# Nanobody substitutions at a charged surface of a bacterial phosphoesterase

The site on this bacterial phosphoesterase posed a problem of mixed chemistry. Acidic and basic side chains lay among small hydrophobic patches on strands, loops and helices, so a binder had to displace water from polar groups and offer them suitable partners in return. All structures and binding outcomes described here were computed, not measured.

Target sequence: MKIVVMSDTHLERVTDRFESLCAAYCEGADLVIHLGDWARHSVLNFLERYPLEAVAGNMDDSGIHERLPVKKVIRVRGHRLGIIHGWGSPVGLRHRLMDEFENVEAILFGHTHQALQLVEHGIFWFNPGSVYLGRGERANSLGILNIEDRITGEIVTL

Starting nanobody (VHH): DVQLVESGGGLVQPGGSLRLSCAASGDILKLLLAGWYRQAPGKQRELVATIDYFGTTNYADSVKGRFTISRDNAKNTVYLQMNSLRPEDTAVYYCNALARISREEVDEYWGQGTLVTVSS

Structure prediction before any mutation:
Amino acid sequence: MKIVVMSDTHLERVTDRFESLCAAYCEGADLVIHLGDWARHSVLNFLERYPLEAVAGNMDDSGIHERLPVKKVIRVRGHRLGIIHGWGSPVGLRHRLMDEFENVEAILFGHTHQALQLVEHGIFWFNPGSVYLGRGERANSLGILNIEDRITGEIVTL
Amino acid sequence: DVQLVESGGGLVQPGGSLRLSCAASGDILKLLLAGWYRQAPGKQRELVATIDYFGTTNYADSVKGRFTISRDNAKNTVYLQMNSLRPEDTAVYYCNALARISREEVDEYWGQGTLVTVSS
Repeated sequence: MKIVVMSDTHLERVTDRFESLCAAYCEGADLVIHLGDWARHSVLNFLERYPLEAVAGNMDDSGIHERLPVKKVIRVRGHRLGIIHGWGSPVGLRHRLMDEFENVEAILFGHTHQALQLVEHGIFWFNPGSVYLGRGERANSLGILNIEDRITGEIVTL
Repeated sequence: DVQLVESGGGLVQPGGSLRLSCAASGDILKLLLAGWYRQAPGKQRELVATIDYFGTTNYADSVKGRFTISRDNAKNTVYLQMNSLRPEDTAVYYCNALARISREEVDEYWGQGTLVTVSS
């Protein structure tokens, strides 16, 4: 099971660059996950051409929030994954996100625009970073998860 | 509740054909991805083919050009046309689906399996 994970696209429209990125990475994926901060429903409409599951982010308008929940649970290959955008300061963020889910093995999140992959408190934490607005020393990025007997991830620098 | 009901398995000679069907029933908002997996005795379950909501397909290298996956959205049914069957295609074939069942939940479902035997 190959899953492409992206977040924080912050696009006003579907651009040729975004179309090319999706053709390169999302074609052949079993699932595409977007963790919020779209910014426009035209970008959501475009990604629905793939097997998409998504959540709304903090900067998304009421139209996006009407279509998408703020959090979701995905069960694949016997693994239970929580997906959520996140909110507030990066300080203590993972602790706050733990309280949003029960019995998850992984939490996929965005918000910080910083790619992250680690295991903490028995949870696999995965942030794909931002496609276009990466922060710190990291460039723009997306994530790839492979899920079989275990969950493995890769951060892809764009 | 979501259920996957498979049919079409059986005994066939090498070079023959079979058509497998998988009907999905229950409260499904969207059938995101459907597919067929197979398991031969003593082996791990392996991917055969997948098809998404828009008809995009993916095939294992071992079946390319011989097997065709398709779906009928009106009947919520997935098909596997298996042509030019070989003895190494002998396995239990499982239907698999990834479905959005509510705004906040996506679950994976498996059928019970249907046996395909390719033998003289």

Numbering is sequential along each chain rather than by an antibody scheme. All substitutions were in the binder's CDR loops, and each mutant was built on and compared with the running best.

## 1. L98F and E105M

In CDR3, L98 packed against target L31, while E105 only grazed target K72 and V73. Predicted binding was far weaker after the double substitution, and the starting design was retained. No reliable pose emerged, so the effect of a bulkier ring could not be separated from that of a lost charge.

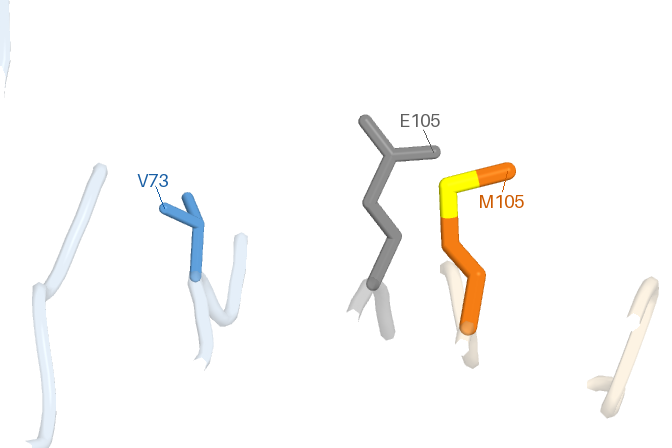
E105M is overlaid on the earlier pose near target V73, with the old side chain gray, the new one orange and the target blue. The close-ups each come from a single predicted structure, whose polar contacts are dashed; the discussion ignores those that don't recur across predictions.

## 2. L32N and L33K

These CDR1 leucines rested on acidic residues, L32 on target E53 and L33 on target D30. The calculation favored the mutant, which became the running best. N32 hydrogen-bonded to E53, K33 formed a salt bridge with D30 and a hydrogen bond to the backbone of target A29, and both packed on target P51. Polar partners for the carboxylates plausibly outweighed losses elsewhere, including binder L98's contact with target L31, although neither substitution was tested alone.

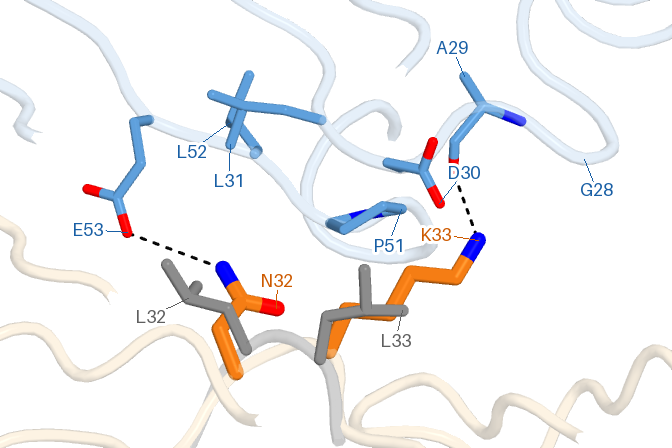
L32N and L33K are shown with target A29, D30, P51 and E53.

## 3. V106T

V106 in CDR3 packed on target E53 and I74, and its backbone paired with that of target V73 and R75. Predicted binding was essentially unchanged, and the substitution was not adopted. Threonine kept the pairing and hydrogen-bonded to target E53 and K72 but no longer packed on I74, probably an even trade.

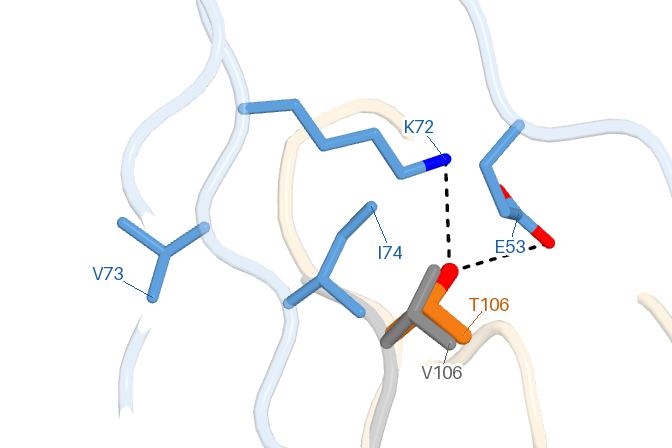
V106T is shown among target E53, K72, V73 and I74.

## 4. D107Y

D107 in CDR3 lay against target R75 and formed a salt bridge with it. Tyrosine was strongly disfavored by the calculation, so the running best stood. Losing the charge pair may have mattered in this background, but there was no dependable pose to confirm it.

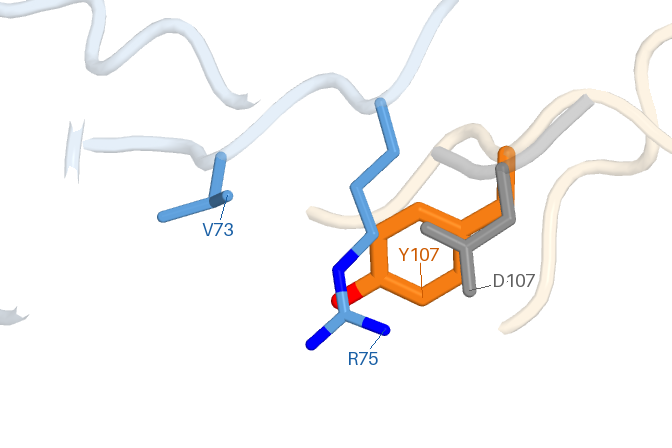
D107Y is overlaid on the earlier pose beside target V73 and R75.

## 5. R100S

R100 in CDR3 formed a salt bridge with target E53 and a hydrogen bond to the backbone of target L52, despite the like charge of target K72 nearby. With serine, predicted binding was weaker, and arginine was kept. S100 made no persistent contact, and binder N32, F54 and E104 lost packing as well. Arginine's reach and charge apparently outweighed any repulsion from K72.

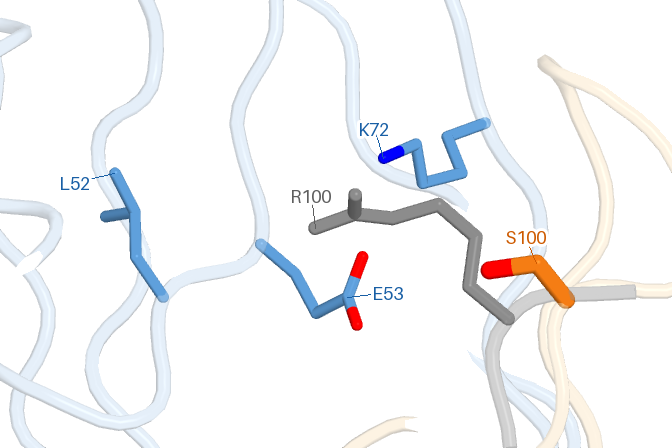
R100S is shown with target L52, E53 and K72.

## 6. N32L, V106T and D107Y

N32 touched target P51 and hydrogen-bonded to target E53. V106 packed on target E53 and I74, and D107 was salt-bridged to target R75. Predicted binding was stronger for the triple mutant, making it the running best.

L32 packed on P51 and E53, while T106 hydrogen-bonded to E53 and preserved the backbone pairing. Y107 lay on R75 and hydrogen-bonded to target R80. Binder L98 regained target L31, and binder E104 lost target P69. Threonine may have taken over asparagine's polar role, but no one substitution could be credited. The contacts did not explain why D107Y was accommodated here yet strongly disfavored alone.

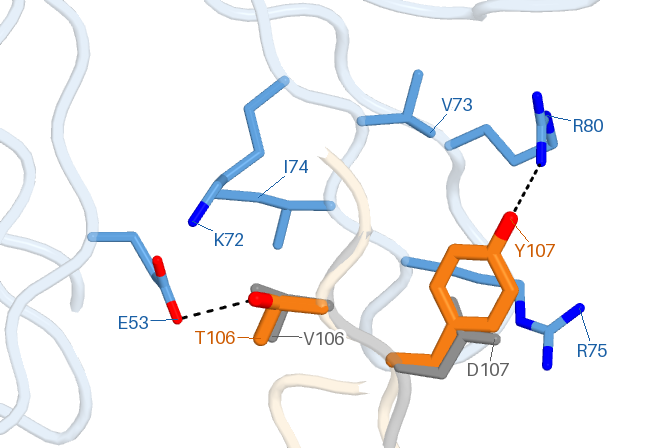
V106T and D107Y are shown with target E53, V73, R75 and R80.

## 7. F54A

The ring of F54 in CDR2 rested on target R49. Alanine was favored by the calculation and carried forward into a new running best. A54 scarcely reached R49, but binder D52 now packed on target P51. Removing the ring may have let CDR2 settle more comfortably against the target.

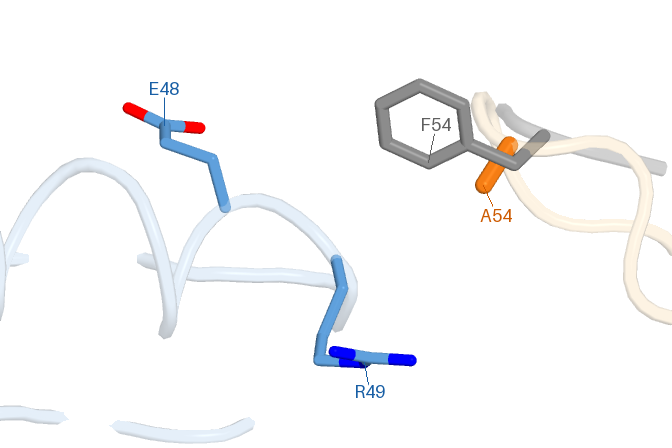
F54A is shown beside target E48 and R49.

## 8. E104L and Y107R

In CDR3, E104 shared a backbone hydrogen bond with target V73, and Y107 packed on target R75. The pair gave much weaker predicted binding and was discarded. The mutant could not be placed reliably. Removing an acid and adding a base beside target K72 and R75 may have caused repulsion.

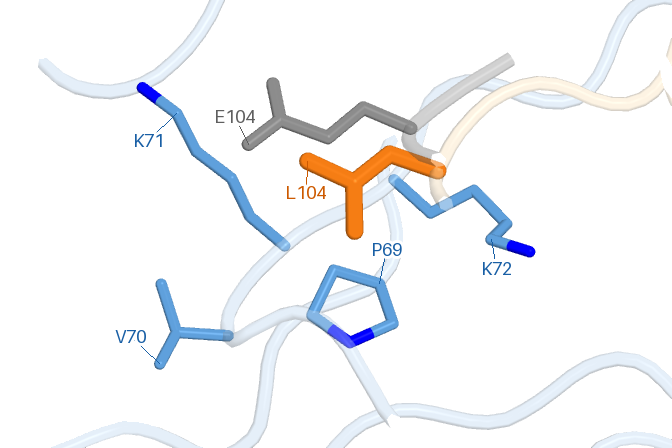
E104L is overlaid on the earlier pose near target P69, K71 and K72.

## 9. D52L, R103V and Y107D

D52 packed on target P51 and Y107 on target R75. R103 in CDR3 hydrogen-bonded to the backbone of target H65, E66 and L68, and packed on target L68 and P69. The calculation heavily disfavored this mutant, which was dropped.

Binder L52 still touched P51, and D107 restored the salt bridge with R75. V103 kept P69 and a backbone hydrogen bond to target K72 but lost the bonds to H65, E66 and L68, which valine's side chain cannot donate. That loss was a likely cause, though it was not isolated.

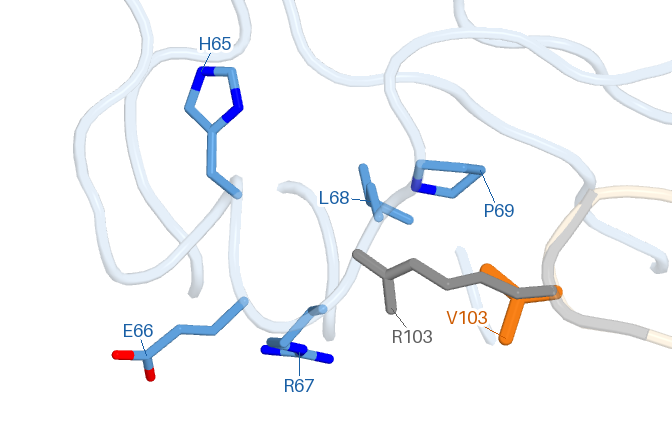
R103V is shown with target H65, E66, L68 and P69.

## 10. L32Y, D52F and E108Q

L32 and D52 both touched target P51, and L32 also touched target E53. E108 in CDR3 paired with the backbone of target R75, packed on target V76, and held target R77 through a hydrogen bond and a salt bridge. Predicted binding became far weaker, leaving the running best in place. No credible pose was found. Aromatic crowding around P51 and loss of the charge opposite R77 were both possible causes.

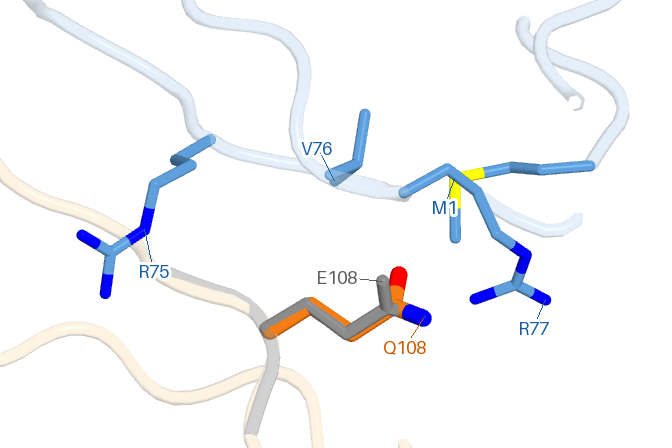
E108Q is overlaid on the earlier pose with target R75, V76 and R77.

## 11. T106S

T106 packed on and hydrogen-bonded to target E53, while its backbone paired with target V73 and R75. The calculation showed no clear preference, so threonine stayed. Serine reproduced these contacts, suggesting that the methyl group contributed little.

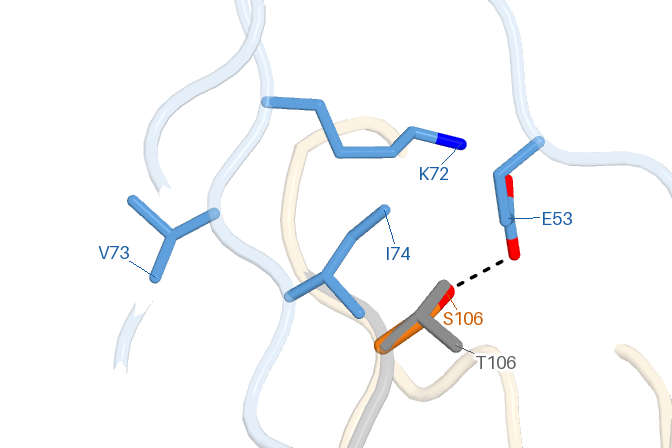
T106S is shown among target E53, K72, V73 and I74.

## 12. T106K

This substitution replaced the same threonine, whose hydroxyl bonded to target E53, with a long basic side chain. Lysine was sharply disfavored and was not kept. No trustworthy pose resulted. Since valine, threonine and serine had all fitted, lysine was probably too long, or its charge too close to target K72 and binder R100.

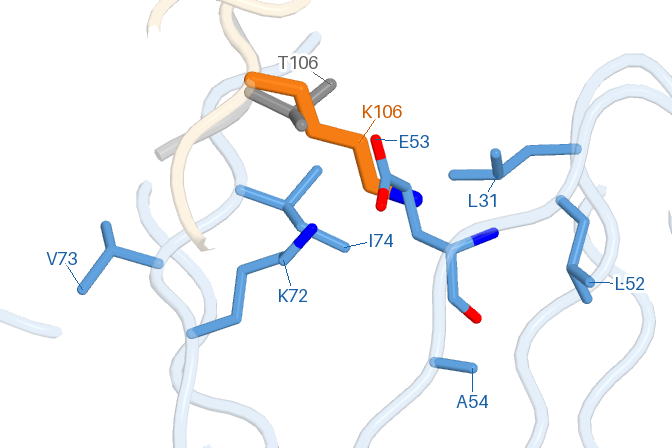
T106K is overlaid on the earlier pose among target E53, K72 and I74.

## 13. Y107F

In the running best, Y107 packed on target R75 but no longer showed the hydrogen bond to target R80. Removing its hydroxyl left predicted binding about level, and tyrosine was retained. F107 packed on target V73 and R75, suggesting that the ring sufficed in this background.

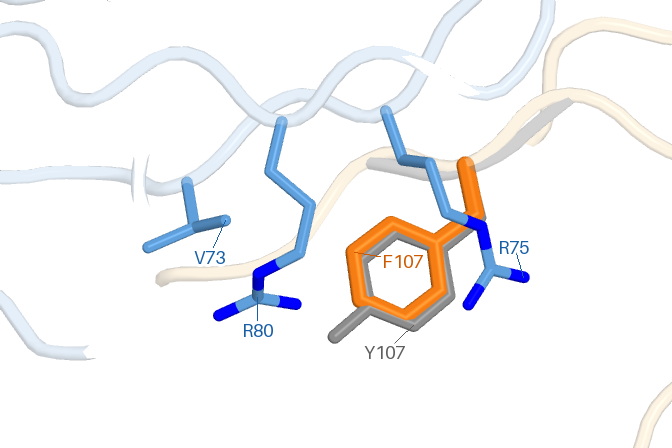
Y107F is shown with target V73, R75 and R80.

## 14. L32N, D52E and E104T

L32 packed on target P51 and E53, D52 touched P51, and E104 bonded to target V73 through its backbone. Together the substitutions made predicted binding much weaker, and none was adopted.

E52 and T104 kept the earlier contacts, but N32 only brushed the target. Binder K33 gained target A29 and P51, while binder Y37, L98 and R103 lost contacts with target R77, L31 and K72, respectively. This suggested a shift of the whole binder. Asparagine had been accommodated at position 32 in mutant 2, so it could not simply be blamed.

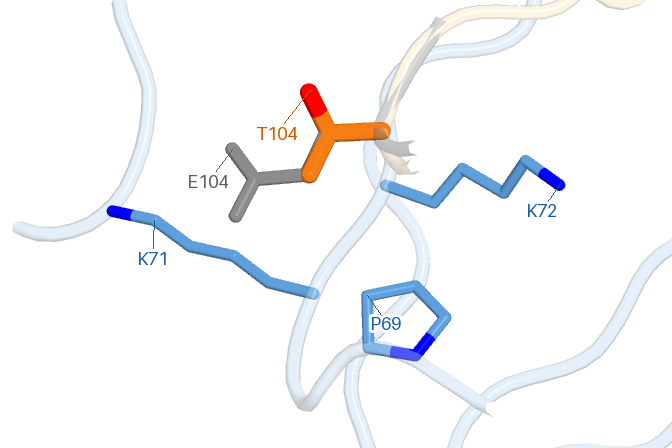
E104T is shown near target P69, K71 and K72.

## 15. R103K

R103 hydrogen-bonded to the backbone of target H65, E66 and L68 and packed on target L68 and P69. Lysine made little difference to predicted binding, and arginine remained. K103 kept the packing and the bond to E66, though not those to H65 and L68. A long, positively charged donor appeared to be enough.

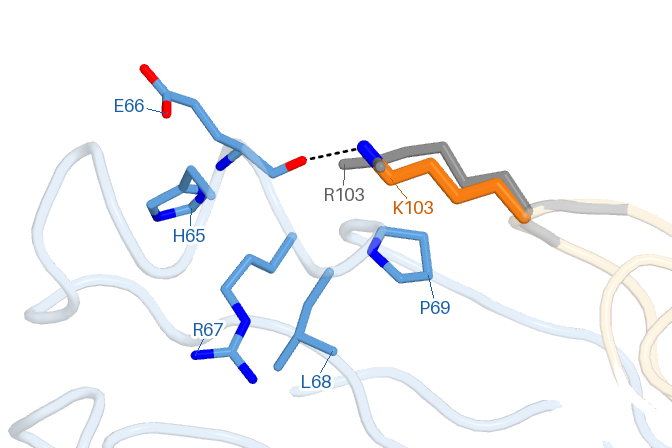
R103K is shown with target H65, E66, L68 and P69.

## The resulting design and the preferences of the site

Mutant 7 was the best overall, differing from the start by L33K, F54A, V106T and D107Y. Its predicted binding was far stronger than that of the starting design, and its interface was modelled with confidence.

Final sequence: DVQLVESGGGLVQPGGSLRLSCAASGDILKLLKAGWYRQAPGKQRELVATIDYAGTTNYADSVKGRFTISRDNAKNTVYLQMNSLRPEDTAVYYCNALARISREETYEYWGQGTLVTVSS

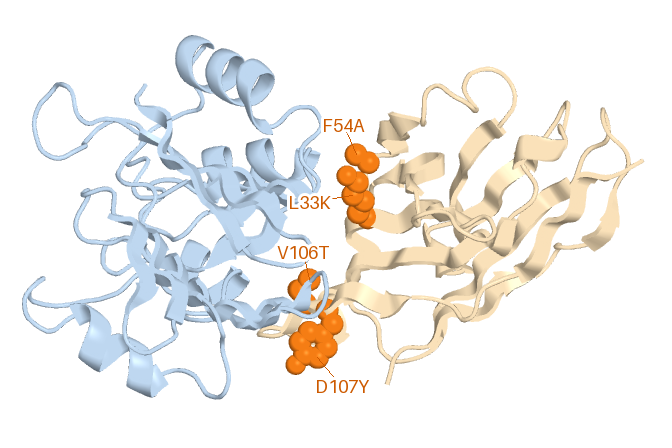
The final complex is shown with the target pale blue, the binder pale orange and the side chains that differ from the start as orange spheres.

The predictions favored a CDR3 whose backbone, at positions 104, 106 and 108, paired with the target strand at V73 and R75. Around it, binder R100 met target E53, binder E108 and framework Y37 held target R77, and binder K30 and K33 formed salt bridges with target E48 and D30, respectively. Binder L32 and D52 packed on target P51, and binder L98 on target L31. Of these side chains, only R100 was tested alone.

Elsewhere in the binder, the calculation favored alanine over phenylalanine at 54 and accepted arginine or lysine at 103. Position 106 suited a small side chain, and 107 took either tyrosine or phenylalanine in the background containing L32 and T106. The clearest things to avoid were serine at 100, lysine at 106, and tyrosine at 107 alongside N32 and V106. Combinations that removed the acid at 104 or 108, shortened 103, or placed aromatic rings by target P51 were also disfavored, although the individual causes remained unresolved.